A binder for this site on the DUF4440 domain-containing protein of the Rhodococcus erythropolis group faced a mixed chemical problem. Aromatic and aliphatic side chains offered surface to bury, while polar and acidic groups needed partners to replace any water they lost.

Target sequence: MTHARTPADLHRLFGGALERRDLEALISLFDDEAVLDMGGELVSGQDNLRDALSAYLALDLTMEISTRSVHESGGIALLAAEWKSAPRTNPSLISEGVSVEVARRQPDGRWLFLVDVPSFGAN

Starting nanobody (VHH): QVQLVESGGGLVQAGGSLRLSCAASGFTSPIPAMYWYRQAPGKEREWVAAIAAMFNITEYADSVKGRFTISRDNAKNTVYLQMNSLKPEDTAVYYCYVKRRGNYWGQGTQVTVSA

Structure prediction before any mutation:
């Protein structure tokens, strides 16, 4: 299952790509115009997105993502998820938070992240 | 021109605390991860802590867990290392590091912990 057919599929696909450490799969979930919030600073563009995702993958963490809510209207969706992350070598050292995303349906019917705030309100 | 400048090192008695800072400048976009390394005399440089901006995730070497805290001030583009319960074996030069299509090291700041 390589495409998001519903907005909520994005969380599942993102989690799966993180588990496989598949950078290209992660990037493929983002709209060409997507922006990512990194601790209050916005990042856009494929090279910067690759840098952010690559840096996260280098920490070799587990990630559990659970969809909290989806609100969809007119080819736009607002998503929220709860996540938990821990080092593989120390699973008791858990970080957790809430992500908020805007997703947009593409002409081919698949959904992509347009705005991603991985750590909403937690800073 | 990319620069990483550490500060906050010094001499402290065992059990004491220090706060290191690393100011980053010259990067054209937000820095996705920043690292602290240290090198004691006669030893190889070793990783101490990391912070990734995505998800605001931190990670620590086993030898410093529970005593050291890495944090980040995005407005100042600065990363910190709060070092508590310092031990003589924490004596080292502490380096800030960024890997971003290249390797960027600061000049280092000396931390000396006396018995």
């Amino acid at each position: 299952m390589t495409h998001a057919r519903t907005p909520a599929d994005l969380h599942r696909l993102f989690g799966g790509a993180l588990e496989r450490r598949d950078l290209e799969a992660l990037i493929s979930l983002f709209d060409d115009e997507a922006v990512l919030d990194m601790g209050g600073e916005l990042v856009s563009g494929q090279d910067n997105l690759r840098d952010a995702l690559s840096a996260y993958l280098a920490l070799d963490l587990t990630m559990e993502i659970s969809t909290r809510s989806v609100h969809e209207s007119g080819g736009i969706a607002l998503l929220a998820a709860e996540w938990k992350s821990a080092p593989r070598t120390n699973p008791s050292l858990i970080s957790e938070g809430v992500s908020v995303e805007v997703a947009r349906r593409q002409p081919d019917g698949r959904w992509l992240f347009l705005v991603d705030v991985p750590s909403f309100g937690a800073n | 021109q990319v620069q990483l400048v550490e500060s906050g090192g010094g001499l402290v008695q065992a059990g004491g605390s220090l706060r290191l800072s690393c100011a980053a400048s010259g990067f054209t976009s937000p820095i996705p991860a920043m690292y602290w390394y240290r090198q004691a005399p006669g030893k190889e440089r070793e990783w101490v802590a990391a912070i990734a901006a995505m998800f605001n995730i931190t990670e620590y070497a086993d030898s410093v867990k529970g005593r050291f805290t890495i944090s980040r001030d995005n407005a100042k583009n600065t990363v910190y290392l709060q070092m508590n319960s310092l031990k003589p074996e924490d004596t080292a030069v502490y380096y800030c590091y960024v890997k971003r299509r290249g390797n960027y090291w600061g000049q280092g700041t000396q931390v000396t912990v006396s018995a």

Every structure and binding effect here was computed by a predictive model, and none was measured. Residues are numbered sequentially along each chain, not by an antibody scheme, and CDR1 to CDR3 are the nanobody's variable loops. Each trial modified the parent, the best design up to that point, and its substitutions were carried forward only if predicted binding improved.

## Trial 1: Tyr35Arg

The binder's Tyr35, in CDR1, only grazed target Ala58. With Tyr35Arg, the binder ended up binding worse in the prediction. The arginine brushed target Ala55 and Ala58, and binder Met54 gained contact with target Tyr56. A charge beside small nonpolar residues probably had little to offer.

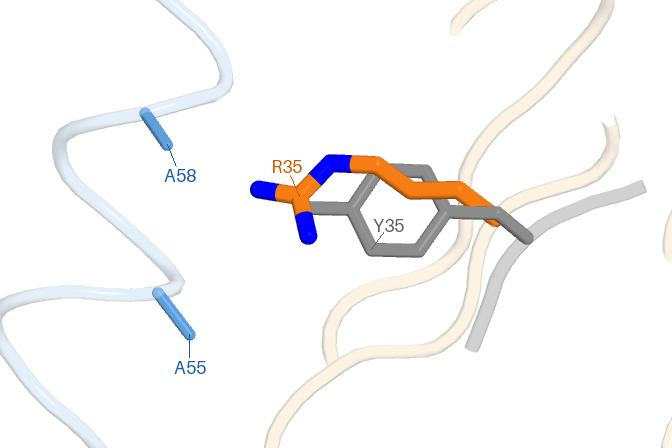
Tyr35Arg near target Ala55 and Ala58, with the old side chain gray, the new one orange and target residues blue. The close-ups each come from a single predicted structure, whose polar contacts are dashed; a bond that most other predictions lack is treated as absent in the text.

## Trial 2: Phe55Tyr

In CDR2, binder Phe55 nestled among target Phe14, Tyr56, Met63, Trp83 and Pro118. Under Phe55Tyr, predicted binding was essentially unaffected, and the parent stayed. Tyrosine kept these neighbors except Phe14, suggesting that the ring did most of the work and the hydroxyl brought no net benefit.

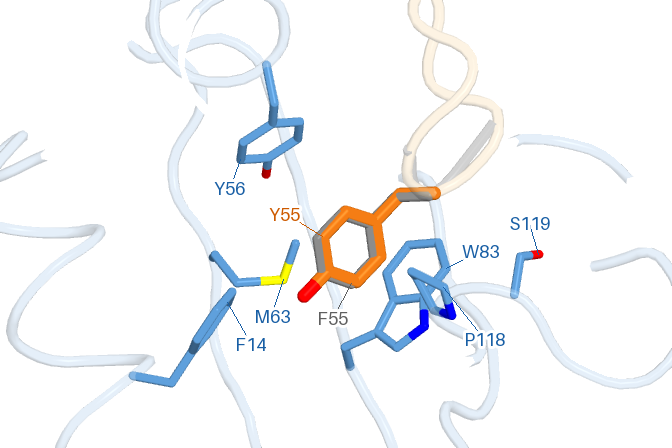
Phe55Tyr among target Phe14, Tyr56, Met63, Trp83 and Pro118.

## Trial 3: Pro30Tyr

Binder Pro30, in CDR1, rested against target Glu41 and Val43. The Pro30Tyr variant was predicted to bind the target worse. Tyrosine also reached target Met38, but binder Pro32 lost that same partner and binder Asn74 lost target Glu41. The large ring may have displaced its neighbors.

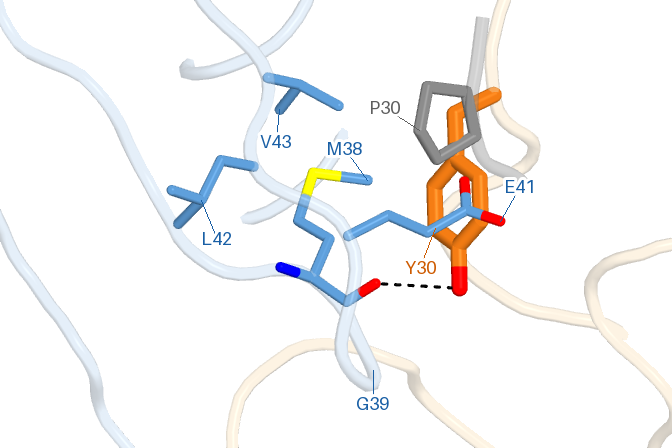
Pro30Tyr beside target Met38, Glu41 and Val43.

## Trial 4: Ser29Asn

The binder's Ser29, also in CDR1, hydrogen-bonded to target Asn48. Ser29Asn seemed to leave computed affinity intact and was not adopted. Asparagine bonded to the same partner, so either small polar side chain apparently served.

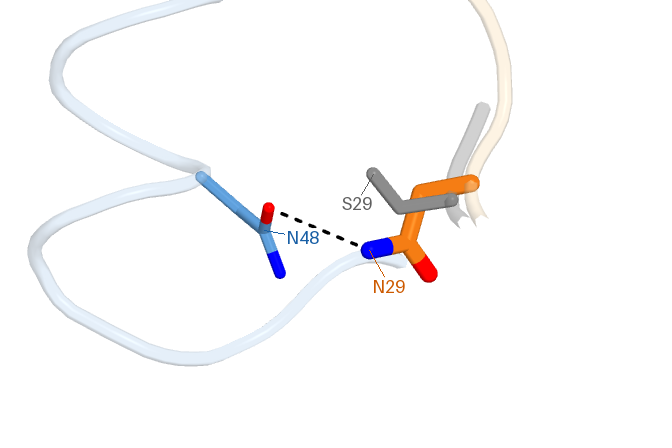
Ser29Asn next to target Asn48.

## Trial 5: Arg101Ile

In CDR3, binder Arg101 formed a salt bridge with target Asp51. The modelled interaction of the Arg101Ile variant lost strength against the parent. Isoleucine found no lasting contact with the target, and the missing charge pair was the likely cost.

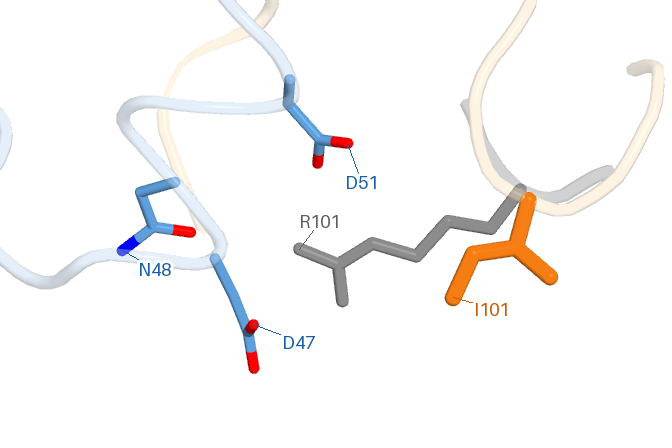
Arg101Ile with target Asp47, Asn48 and Asp51.

## Trial 6: Phe55Leu

Leucine replaced binder Phe55, whose ring lay in the hydrophobic pocket around target Trp83. With Phe55Leu, the binder ended up with weaker predicted binding. Leucine touched target Tyr56, Trp83, Pro118 and Ser119 but missed Phe14 and Met63, and nearby binder Ile57 also lost packing. A branched side chain apparently could not fill the space as a flat ring had.

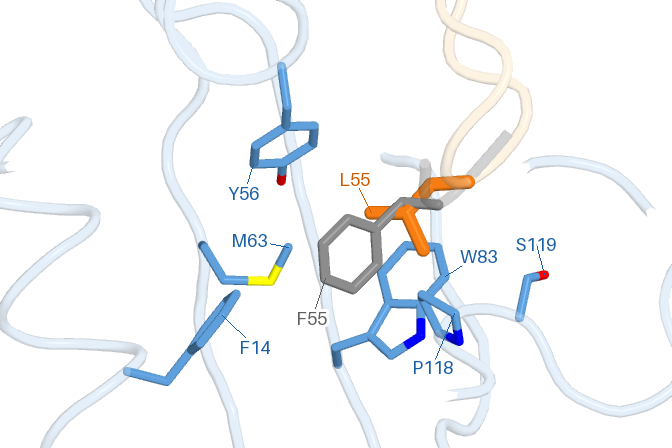
Phe55Leu among target Phe14, Tyr56, Met63, Trp83, Pro118 and Ser119.

## Trial 7: Pro32Val and Phe55Tyr

Binder Pro32, in CDR1, lay against target Met38, Asp51, Ala52 and Ala55, while binder Phe55 occupied the pocket. Under Pro32Val with Phe55Tyr, predicted binding was far worse. The binder could not be placed reliably, so no new contacts could be read. Since Phe55Tyr alone had been tolerated, suspicion fell on the loss of proline's backbone constraint, or on the combination.

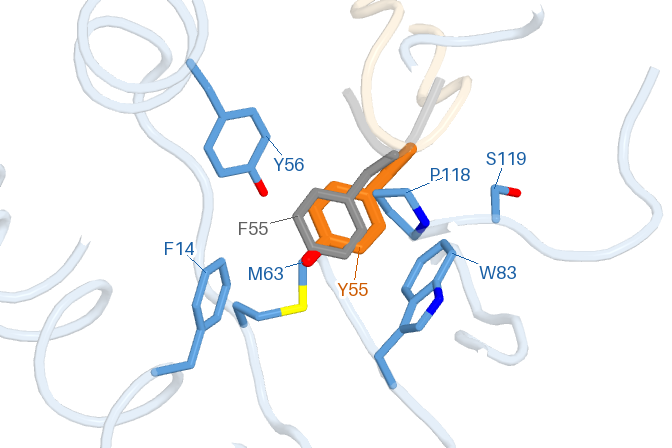
Phe55Tyr with target Phe14, Tyr56, Met63 and Trp83.

## Trial 8: Phe55Ala

This substitution removed the ring with which binder Phe55 met target Phe14, Tyr56, Met63, Trp83 and Pro118. The Phe55Ala variant bound the target worse in the model. Alanine retained only target Trp83, presumably leaving much of the pocket unfilled.

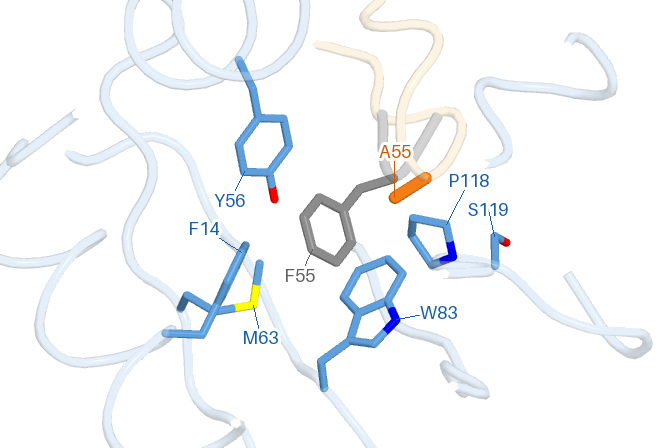
Phe55Ala among target Phe14, Tyr56, Met63, Trp83 and Pro118.

## Trial 9: Arg101His

Histidine replaced binder Arg101, a salt-bridge partner of target Asp51. Arg101His seemed to diminish predicted affinity. Shorter and mostly uncharged at neutral pH, histidine scarcely reached the aspartate. Together with the isoleucine result, this pointed to a need for a long, positively charged side chain.

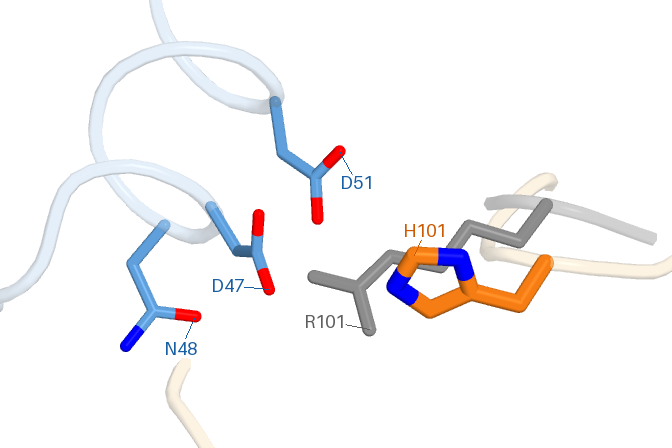
Arg101His near target Asp47, Asn48 and Asp51.

## Trial 10: Phe55Gly and Asn56Gly

Glycines replaced binder Phe55, in the pocket, and its CDR2 neighbor Asn56, which skimmed target Ser119. The computed interaction of this variant lost a great deal of strength against the parent. No dependable arrangement of the complex emerged. Removing the ring and loosening the backbone could both have contributed, but neither substitution was tested alone.

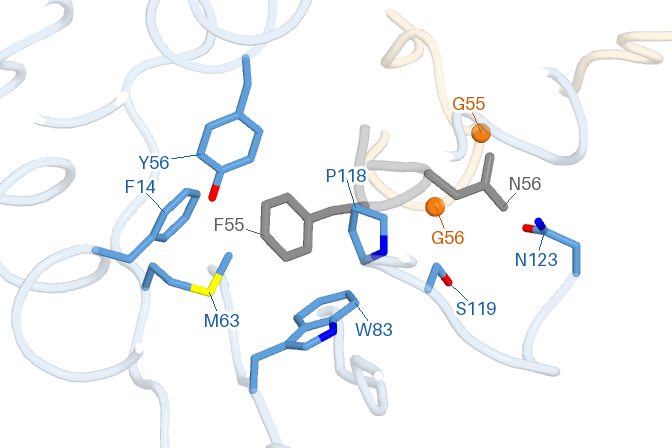
Phe55Gly and Asn56Gly laid onto the parent's pose, with target Phe14, Tyr56, Trp83 and Ser119.

## Trial 11: Ser29Gln and Pro32Tyr

In CDR1, binder Ser29 bonded to target Asn48, and binder Pro32 contacted target Met38, Asp51, Ala52 and Ala55. With Ser29Gln and Pro32Tyr, the binder ended up binding worse in the prediction. Glutamine lost the hydrogen bond. Tyrosine kept proline's partners and added target Val43, which binder Pro30 gave up. Either the missing bond or crowding in the loop might have been responsible.

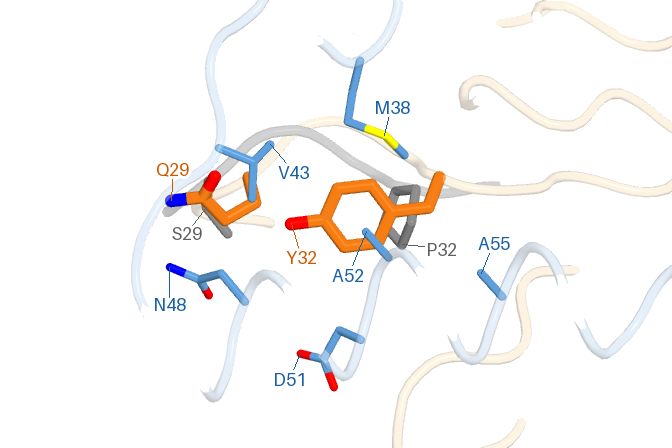
Ser29Gln and Pro32Tyr with target Met38, Val43, Asn48 and Asp51.

## Trial 12: Glu59Trp

Binder Glu59, in CDR2, leaned on target Pro87. Under Glu59Trp, modelled binding was much worse. Tryptophan spread over target Leu59, Leu61, Pro87 and Leu93, yet binder Pro32, Ile57 and Asn74 lost contact with target Asp51, Tyr56 and Glu41, respectively. Its bulk may have shifted the binder, buying local packing at the expense of the wider fit.

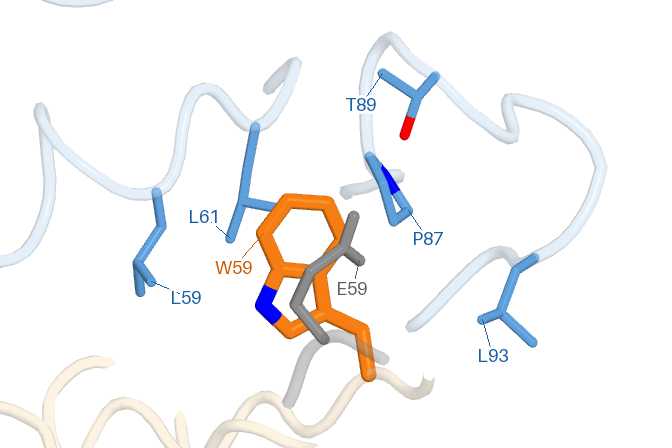
Glu59Trp beside target Leu59, Leu61, Pro87 and Leu93.

## Trial 13: Pro32Asp

Aspartate replaced binder Pro32, which sat against target Met38, Asp51, Ala52 and Ala55. The Pro32Asp variant was predicted to bind far worse. Its position on the target was too uncertain to interpret. A carboxylate would plausibly have been repelled by target Asp51 and poorly solvated among the nonpolar neighbors, and the loop had also lost proline's rigidity.

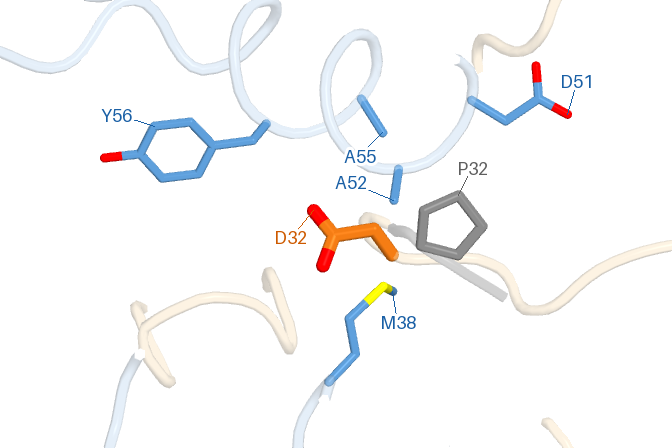
Pro32Asp with target Met38, Asp51, Ala52 and Ala55.

## Trial 14: Ala52Tyr and Arg100Phe

The binder's Ala52, in CDR2, lightly touched target Leu59. Its Arg100, in CDR3, hydrogen-bonded to target Asn48 and formed a salt bridge with target Asp51. Ala52Tyr with Arg100Phe seemed to diminish computed affinity sharply. Tyrosine packed against target Leu59, and phenylalanine lay on target Asp51 without arginine's polar bonds. Binder Ile57 and Glu59 also lost packing. Lost charge pairing and crowding in CDR2 were both plausible causes, and the trial could not separate them.

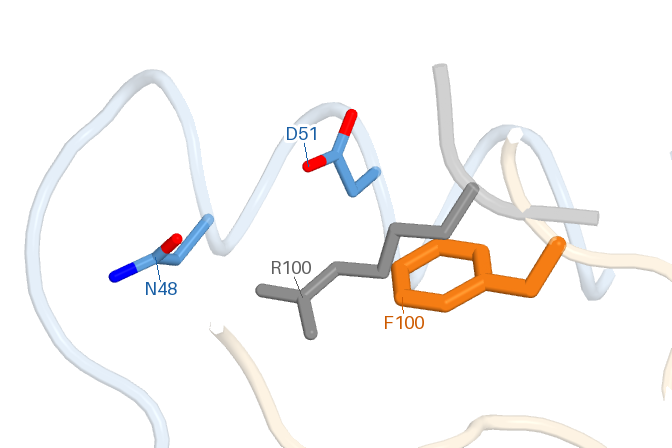
Arg100Phe beside target Asn48 and Asp51.

## Trial 15: Met54Tyr

Binder Met54, in CDR2, contacted target Phe14, Leu53 and Pro118. The predicted interaction of the Met54Tyr variant gained strength over the parent, and this variant became the new parent. Tyrosine kept those partners, added target Leu36 and Tyr56, and hydrogen-bonded to target Asp116, although binder Pro32 lost target Met38. The ring probably filled the hydrophobic space more completely while bringing a hydroxyl to the carboxylate.

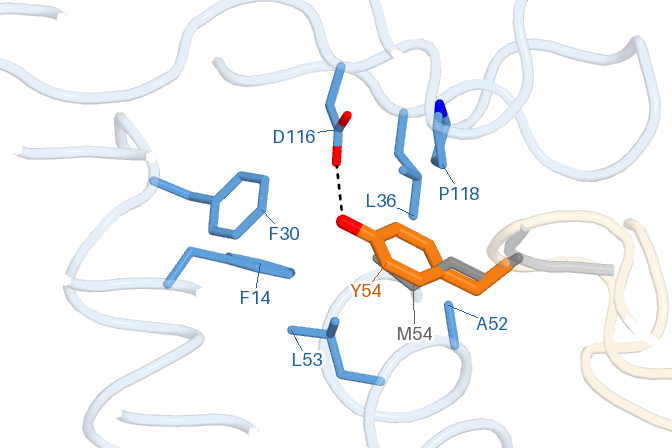
Met54Tyr among target Phe14, Leu36, Leu53, Asp116 and Pro118.

## Trial 16: Pro30Val

In the new parent, binder Pro30 rested on target Met38 and Val43. With Pro30Val, the binder ended up binding about as well as before in the model, so proline stayed. Valine kept these contacts and added target Glu41. Compared with the earlier tyrosine, this suggested that a compact side chain mattered more here than proline itself.

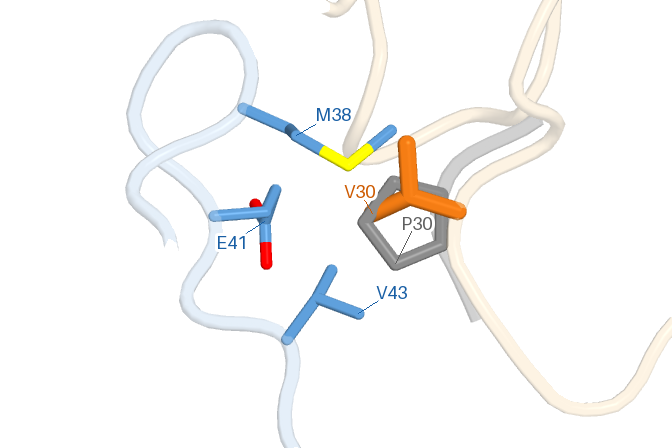
Pro30Val beside target Met38, Glu41 and Val43.

## Trial 17: Ile57Val

Binder Ile57, in CDR2, lay against target Tyr56, Leu61, Trp83 and Ser95. Under Ile57Val, predicted binding was better, and the substitution was carried forward. Valine gave up only target Ser95, while binder Ala52 settled against target Leu59. Trimming the side chain by a carbon may have let the loop seat more closely.

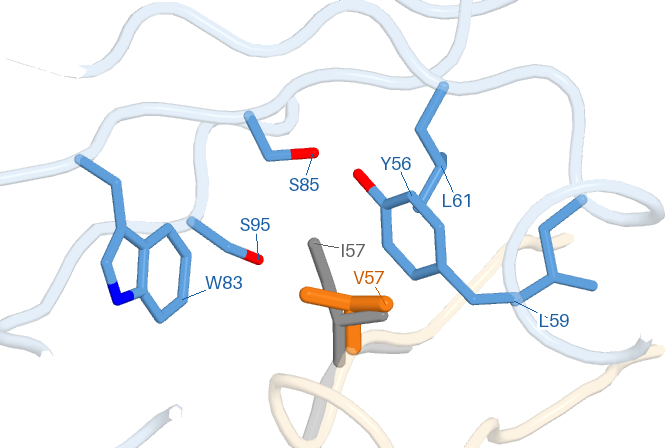
Ile57Val with target Tyr56, Leu59, Leu61, Trp83 and Ser95.

## Trial 18: Thr58Ala and Glu59Asn

In the parent's CDR2, Thr58 made only glancing contact with target Leu61, as did Glu59 with target Leu59 and Pro87. The variant with Thr58Ala and Glu59Asn was predicted to bind better and became the parent. Asparagine hydrogen-bonded to the backbone of target Leu59 and packed against target Leu61 and Pro87. The new alanine stayed peripheral, while binder Ala50 gained contact with target Leu59. A short, neutral amide may have suited this surface, although neither substitution could be credited alone.

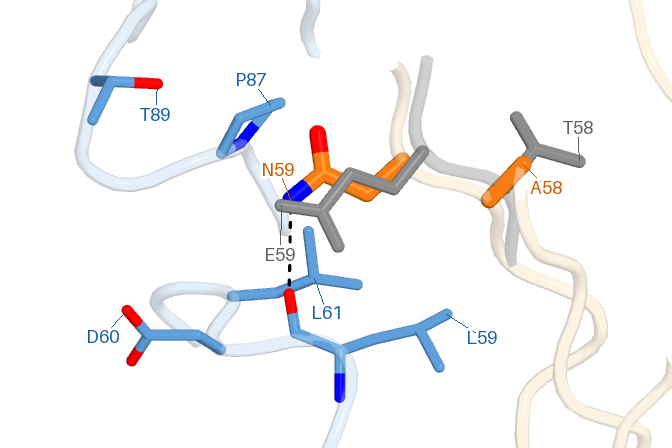
Thr58Ala and Glu59Asn near target Leu59, Asp60, Leu61 and Pro87.

## Trial 19: Ala52Arg

The binder's Ala52 now sat against target Leu59. Ala52Arg seemed to diminish predicted affinity greatly, and the parent stood. The model gave no trustworthy placement for the variant. A long, charged side chain probably could not fit where a methyl group had met a leucine.

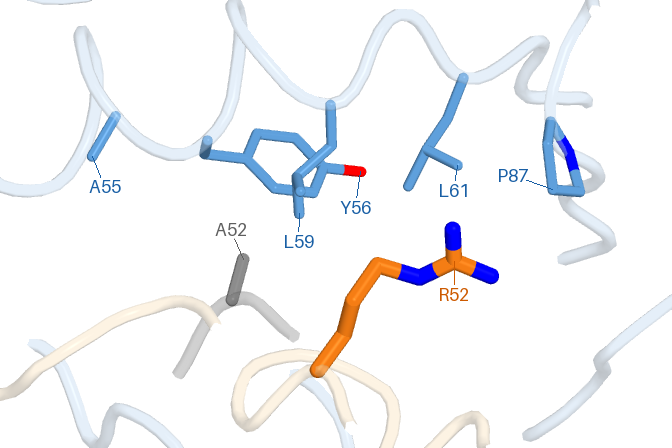
Ala52Arg with target Ala55, Tyr56, Leu59 and Leu61.

## What the target favored

The best design came from trial 18 and carried Met54Tyr, Ile57Val, Thr58Ala and Glu59Asn, all in CDR2. Its interface was modelled with confidence, and its predicted binding was far better than that of the starting nanobody.

Final sequence: QVQLVESGGGLVQAGGSLRLSCAASGFTSPIPAMYWYRQAPGKEREWVAAIAAYFNVANYADSVKGRFTISRDNAKNTVYLQMNSLKPEDTAVYYCYVKRRGNYWGQGTQVTVSA

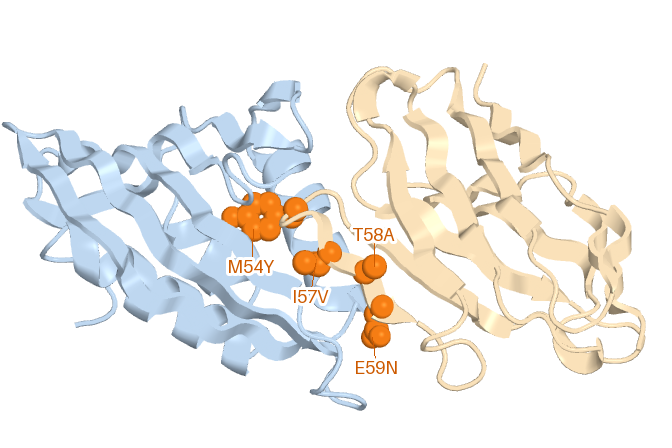
The final complex, with the target pale blue, the binder pale orange and the side chains that differ from the start as orange spheres.

The predictions favored an aromatic core in the binder's CDR2: tyrosine at position 54, combining hydrophobic packing with a hydrogen bond to target Asp116, and phenylalanine or tyrosine at 55, facing target Tyr56, Met63 and Trp83. Around this core they preferred modest side chains, with alanine at binder position 52, valine at 57, and alanine at 58 together with asparagine at 59.

Elsewhere on the binder, they favored a small polar residue at 29, proline or valine at 30, and keeping proline at 32. Arginines at 100 and 101 paired with target Asn48 and Asp51, although only position 101 was tested alone.

The predictions disfavored losing the ring at binder position 55 or the charge at 101, placing bulky aromatics at 30 or 59, and introducing aspartate at 32 or arginine at 35 or 52. Extra size appeared to help only where the target offered both room and matching chemistry.